# Mutations in a minibinder designed against polynucleotide kinase

The target was polynucleotide kinase: MKIATWDIDGVIFLGEDLPGCTPRPNDFIITGRSFEEADETLEMLHERGIHNRVFFNPIPFHKKTRESSGIHKANTIIYLLRNGYDVVYHFEDDPIQEEIIEKMVPEIKVIRINHKNEIELENVRQGER

The starting minibinder was: MKKKQKIKIEVIAPSIDEEDIEFVLESYTKGFEEFLDKHPNAELEITFDFKDKELTFIYKAEV

Structure prediction before any mutation:
Amino acid sequence: MKIATWDIDGVIFLGEDLPGCTPRPNDFIITGRSFEEADETLEMLHERGIHNRVFFNPIPFHKKTRESSGIHKANTIIYLLRNGYDVVYHFEDDPIQEEIIEKMVPEIKVIRINHKNEIELENVRQGER
Amino acid sequence: MKKKQKIKIEVIAPSIDEEDIEFVLESYTKGFEEFLDKHPNAELEITFDFKDKELTFIYKAEV
């Protein structure tokens, strides 16, 4: 069964009231959030009905970097592949972490998602139906 | 009174084929539907930017 791994911030959650992606039931969530953040993080996910297994970053909250988060995610994907999971995608929003994962795990496709306020408000008449 | 939100989602990968596009689009559907269920006066205009093509969807709450 082909599966994906999913970052949380910028992928599953876009901000205050906006949802992002929803993992498929057999997918995994891999986050740069530390174990110190686990209870709060699981509550947020459960409010969206998301109960997938979450791999938290073992590096403490005050010591993690974008680089160490990327390495954590890559190592977790490698672990999943070695345990027989057919990981084909990883969804990520951070270009630094994307680059690290692509270098360490070249056999998967990293999908980078960019949700930006690049959309300037203009007369948007196409949405009036 | 309607609540309109306009979101652009750039999807960046080394290659993007039809299977990849379908996977990405499907992954957002449930979240958008759940959002509209909780915000019955909302409207979402979502533009997906897949490298050399754009797809725009308008999600409206049915009240």

All structures and effects on binding described here were computed, and none was measured experimentally.

Step 1. P14A ranked far worse than the starting design, which remained the parent. The binder's loop residue Pro14 only grazed target Glu102, Lys109 and Val110, and alanine made no lasting contact. The flanking Ala13 and Ser15 lost, respectively, packing and a hydrogen bond with target Lys109. Proline restricts the backbone, so it may have served to position its neighbors.

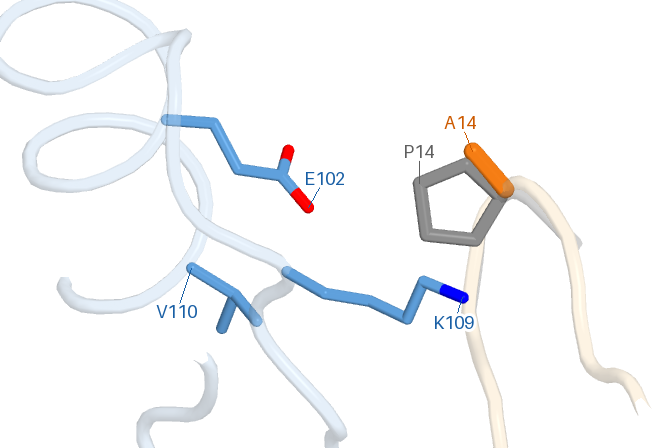
P14A is shown with the old side chain in gray, the new one in orange, and target Glu102, Lys109 and Val110 in blue. Only one of the repeated predictions is pictured each time, with dashes for its possible hydrogen bonds; some don't hold up in repeat predictions, and the text doesn't count them.

Step 2. K8S/F35I/E62L was predicted to be neutral, and the parent was kept. In the binder's first strand, Ser8 formed a backbone hydrogen bond with target Lys116, which Lys8 had only brushed. In the helix, Ile35 retained the contacts of Phe35 with target Leu18 and Pro19 but not Asp17, suggesting that an aliphatic group could also cover this nonpolar patch. Loop position 62 made no persistent contact in either form.

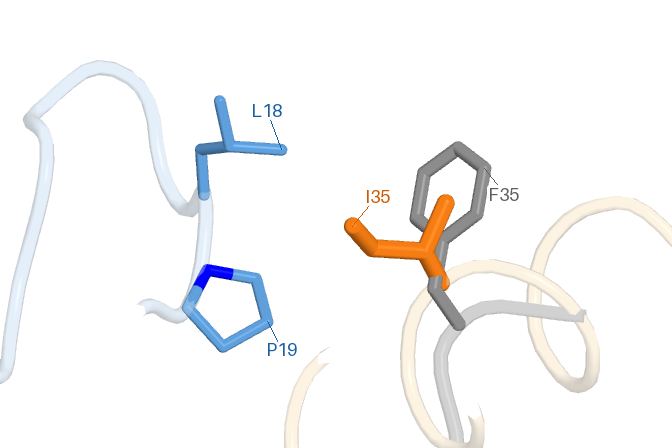
F35I is shown beside target Leu18 and Pro19, with the old binder superimposed on the new pose.

Step 3. K30Y made predicted binding much weaker and was discarded. Lys30 of the binder's helix had rested against target Thr22, whereas tyrosine found no stable partner. Binder Glu26 also lost its salt bridge to target Arg24, and Ala13 and Ser15 lost contacts with target Lys109. A rigid ring may have been unable to follow the surface as the flexible lysine did.

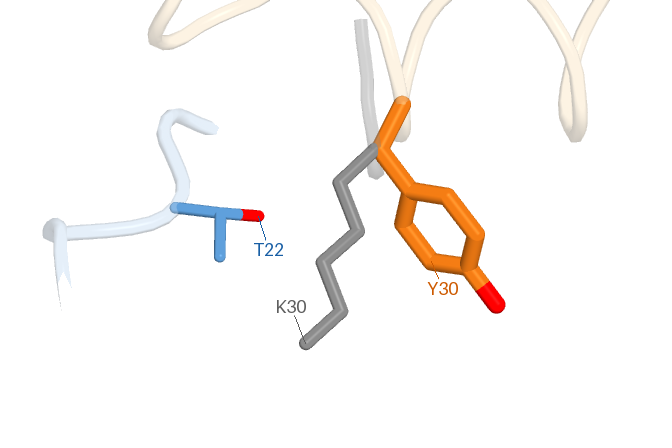
K30Y is shown with target Thr22.

Step 4. Y28V was computed to be favorable and became the parent. Helix residue Tyr28 had lain against target Gly20, Cys21 and His115, hydrogen bonding to the last, while valine only skimmed Gly20 and Cys21. Elsewhere, binder Met1 met target Leu121, Gln5 hydrogen bonded to target Asn117, and Lys8 paired with target Glu118, although salt bridges to target Lys109 and Arg24 disappeared. The local contacts did not explain the gain; removing the bulky ring may have let the strand settle more closely.

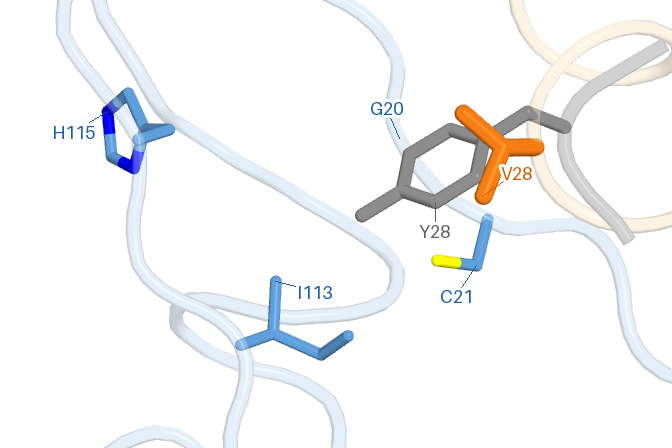
Y28V is shown among target Gly20, Cys21, Ile113 and His115.

Step 5. S15I ranked worse than the new parent and was dropped. The binder's loop serine had hydrogen bonded to target Lys109, which isoleucine, lacking a hydroxyl, scarcely touched. Binder Asp20 regained a salt bridge to that lysine, but Ile16 parted from target Ile111 and Ser27 lost a hydrogen bond to target Thr22. A small polar residue appeared better suited to this charged neighborhood.

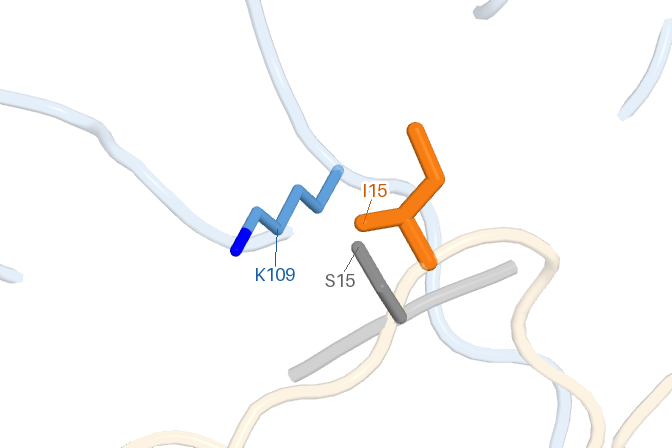
S15I is shown next to target Lys109.

Step 6. K4R/E10T/D20E was strongly disfavored by the calculation and was not retained. Both strand positions kept their backbone hydrogen bonds, but Arg4 lacked the lysine's salt bridge to target Glu122, and Thr10 lacked the glutamate's additional hydrogen bond to target Asn114. In the helix, Glu20 still bonded to target Tyr89 but paired with target Lys109 instead of Lys2. The penalty could not be assigned to any one mutation.

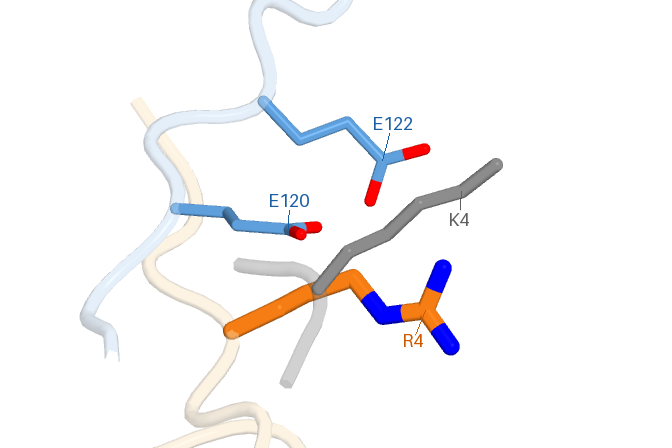
K4R is shown with target Glu120 and Glu122.

Step 7. K2G/E10A/F35V strengthened predicted binding, and these mutations joined Y28V in the parent. Near the binder's amino terminus, Gly2 gave up the lysine's backbone hydrogen bond and packing with target Glu122. Ala10 kept only the backbone pairing with target Asn114, and Val35 covered target Leu18 and Pro19 as phenylalanine had. Binder Ile9, Ala13 and Ser15 gained packing against target Leu14, Ile111 and Lys109, respectively, while binder Met1, Gln5 and Lys8 lost contacts. Smaller side chains may have allowed a closer fit at the strand's far end, but their contributions were not separated.

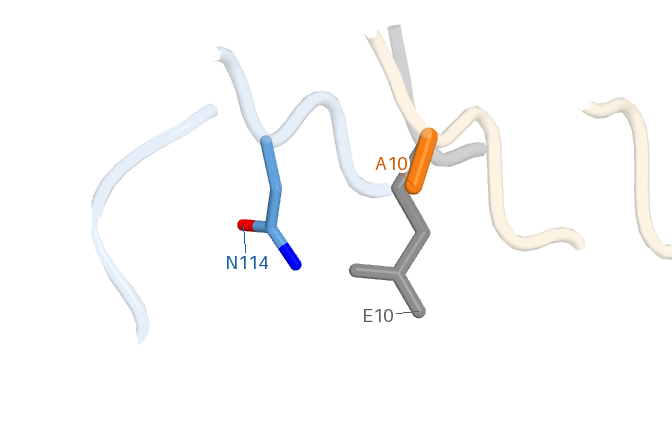
E10A is shown beside target Asn114.

Step 8. Q5R/K8I/G31R was predicted to be highly deleterious, so the parent stood. On the binder's strand, Arg5 lost the glutamine's hydrogen bond to target Asn117, while Ile8 preserved backbone pairing with target Lys116. In the helix, where Gly31 had made only glancing contacts, arginine reached target Pro19 and hydrogen bonded to target Thr22 and the Arg48 backbone. It also placed a positive charge beside Arg48, whose salt bridge with binder Glu34 vanished. Repulsion was a plausible contributor, though not isolated here.

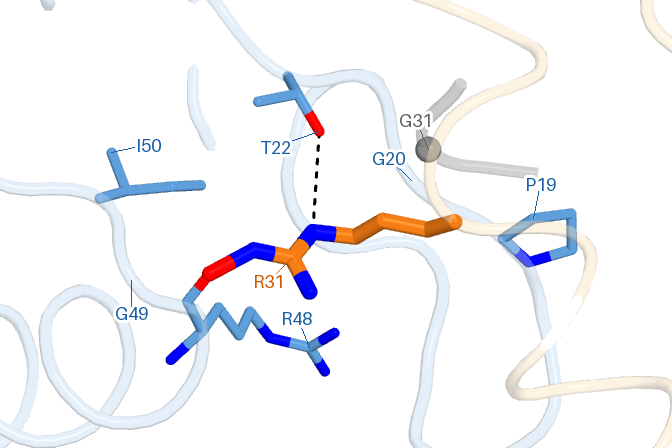
G31R is shown among target Pro19, Gly20, Thr22, Arg48, Gly49 and Ile50.

Step 9. With D20S, predicted binding was much weaker, and the mutation was rejected. Serine preserved the hydrogen bond and packing between binder Asp20 and target Tyr89, but lost the salt bridge and packing with target Lys2. Binder Asp17 also lost its backbone hydrogen bond to target Tyr89. The carboxylate therefore seemed important at this lysine-bearing edge of the site.

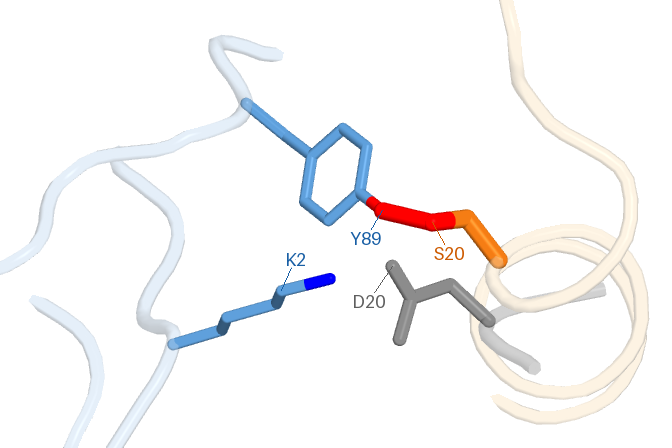
D20S is shown with target Lys2 and Tyr89.

Step 10. G31D was computed to be unfavorable and was set aside. Unlike glycine, aspartate pressed against target Pro19 and formed a salt bridge with target Arg48. Binder Glu34, roughly a helical turn away, lost those same interactions. The new acid apparently displaced an existing partner, so its complementary charge brought no net benefit.

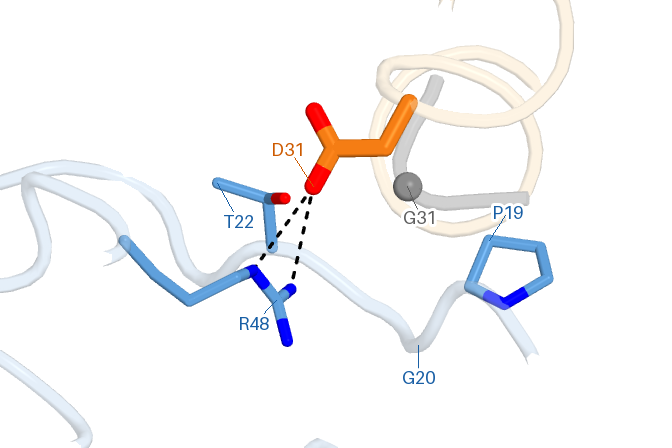
G31D is shown near target Pro19, Gly20, Thr22 and Arg48.

Step 11. S27Q ranked far below the parent and was not kept. Ser27 of the binder's helix sat against target Trp6 and shared a backbone hydrogen bond with target Thr22. Glutamine retained both and reached target Arg24, while binder Phe23 lost touch with target Ala4. Crowding was possible, but these modest changes did not explain so large a penalty.

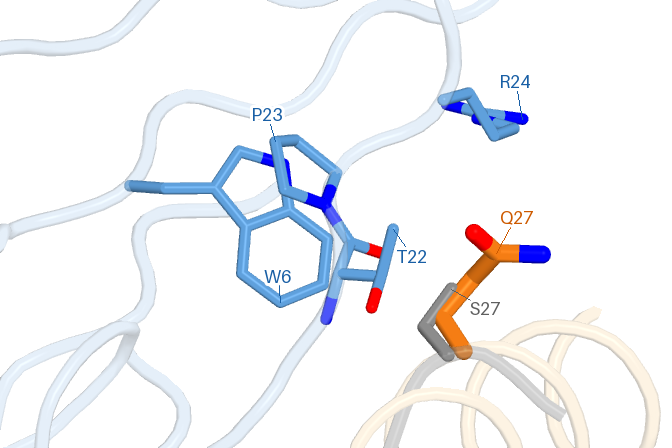
S27Q is shown with target Trp6, Thr22, Pro23 and Arg24.

Step 12. S27T was strongly disfavored by the calculation, and serine stayed. Threonine still touched target Trp6, but the backbone hydrogen bond to target Thr22 was gone. Binder Phe23 exchanged target Ala4 for Tyr89, and binder Asp17 lost its salt bridge to target Lys2. Together with the glutamine result, this suggested that the helix approached too closely here to accept even an added methyl group.

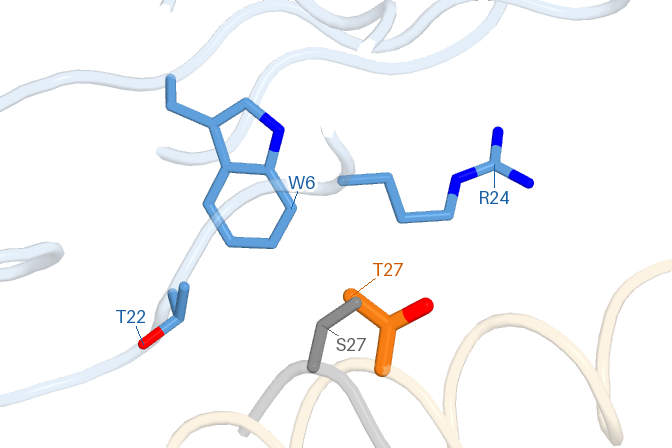
S27T is shown with target Trp6, Thr22 and Arg24.

Step 13. K6H/D20K/S27K ranked far worse and was discarded. The variant could not be placed reliably on the target, so its contacts were unknown. In the parent, strand residue Lys6 had paired with target Glu120, Asp20 with target Lys2, and Ser27 had fitted against target Trp6. Loss of the first charge pair, reversal of the charge at position 20 and bulk at position 27 could each have contributed.

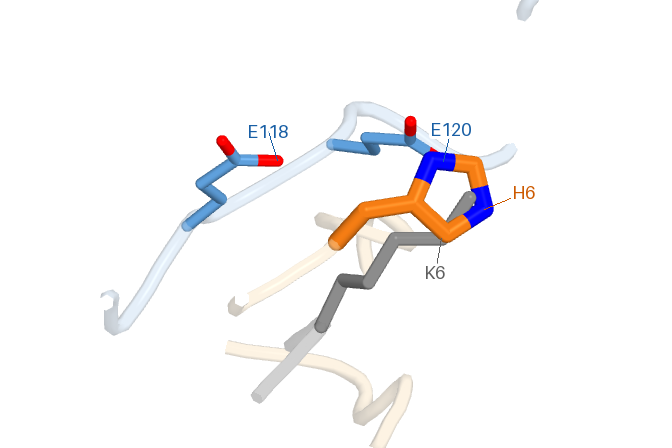
K6H is shown near target Glu118 and Glu120, with the variant superimposed on the parent's pose.

Step 14. A10I weakened predicted binding and was not carried forward. Like alanine, isoleucine maintained the binder strand's backbone hydrogen bond to target Asn114, but its larger side chain added no contact. Elsewhere, binder Ser15 gained a backbone bond to target Lys109, and Phe23 again traded target Ala4 for Tyr89. A branched hydrocarbon may have been a poor neighbor for the polar asparagine.

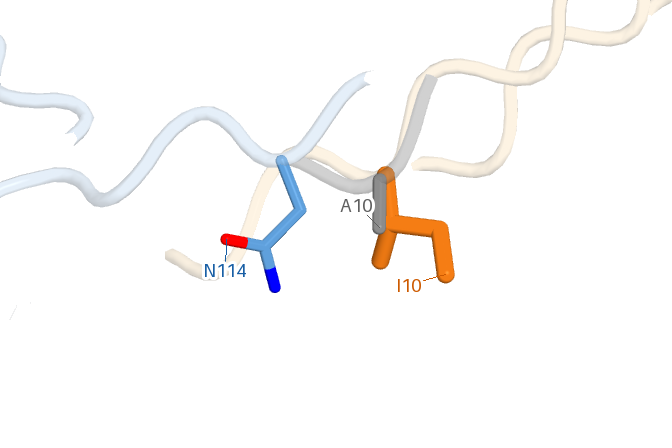
A10I is shown beside target Asn114.

Step 15. K8Q/I9T/V28K was computed to be very unfavorable, leaving the parent unchanged. Binder Gln8 kept the backbone bond to target Lys116. Thr9 exchanged the isoleucine's packing against target Leu14 for packing and a hydrogen bond with target His115. Lys28 replaced the valine's contact with target Cys21 by a hydrogen bond to the backbone of target Pro19. Polar groups are costly to strip of water, so the new bonds may not have repaid the lost nonpolar contacts, although no mutation was tested alone.

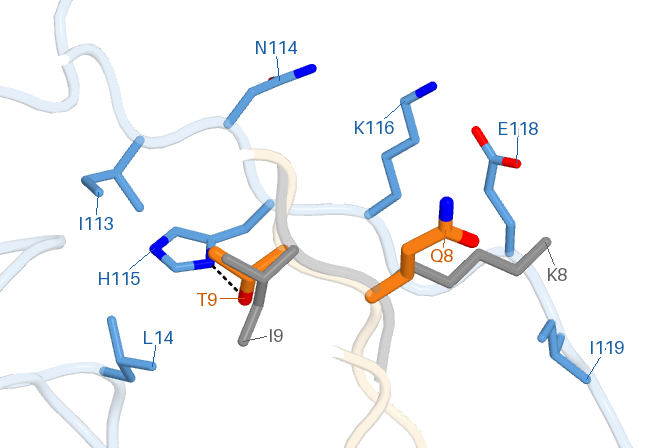
I9T and K8Q are shown with target Leu14, Ile113, Asn114, His115, Lys116, Glu118 and Ile119.

Step 16. A13L was predicted to be strongly deleterious and was rejected. At the end of the binder's strand, both alanine and leucine contacted target Ile111, while binder Phe23 shifted from target Ala4 to Tyr89. The contacts hardly accounted for the size of the effect, though leucine may have been too large for the space.

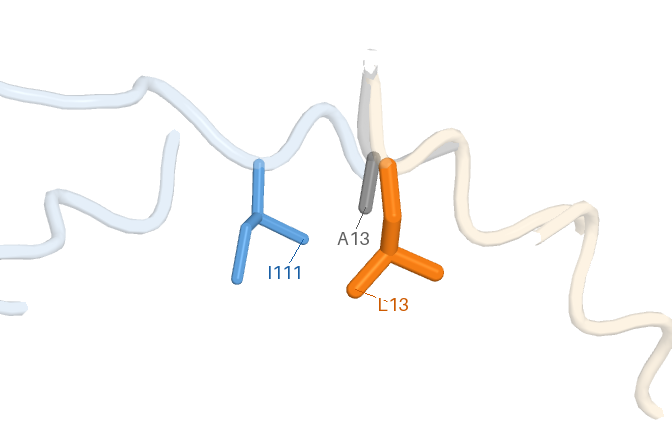
A13L is shown against target Ile111.

The best design was that of step 7, carrying K2G/E10A/Y28V/F35V. It ranked better than the start, and its interface was predicted with confidence. Its sequence was: MGKKQKIKIAVIAPSIDEEDIEFVLESVTKGFEEVLDKHPNAELEITFDFKDKELTFIYKAEV

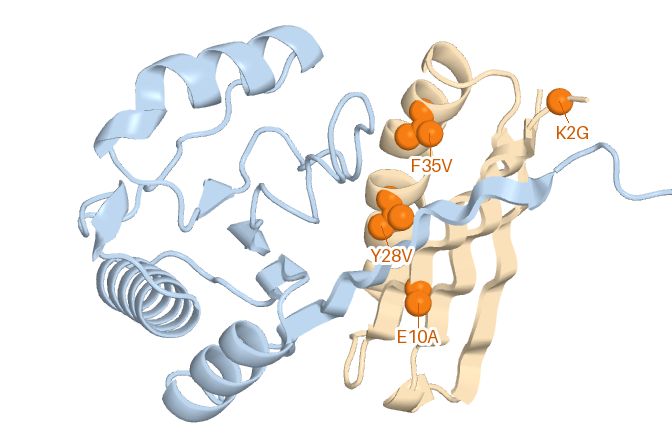
The final complex is shown with the target in pale blue, the binder in pale orange, and side chains that differ from the start as orange spheres.

The predictions favored a binder that paired one strand with the target and laid a helix alongside it. Binder positions 4, 6, 8, 10 and 12 made backbone hydrogen bonds to target Glu120, Glu118, Lys116, Asn114 and Arg112, respectively. Nonpolar Ile9 and Val11 met target Leu14 and Ile113, alanine was preferred to larger hydrocarbons at positions 10 and 13, and the following loop fared best with Pro14 and Ser15.

On the helix, the favored design placed aromatic Phe23 against target Ala4, Trp6, Arg24 and Phe91, and compact valines at positions 28 and 35 against target Cys21 and the Leu18 and Pro19 patch. It kept Ser27 and Gly31 small and Lys30 flexible. Acidic Asp17, Glu19 and Asp20 faced target Lys2, and Glu34 faced target Arg48. The calculations disfavored variants that added bulk at close approaches, removed the negative charge at position 20, put a charge at position 31, or made positions 9 and 28 polar together, even when the new side chains formed contacts of their own.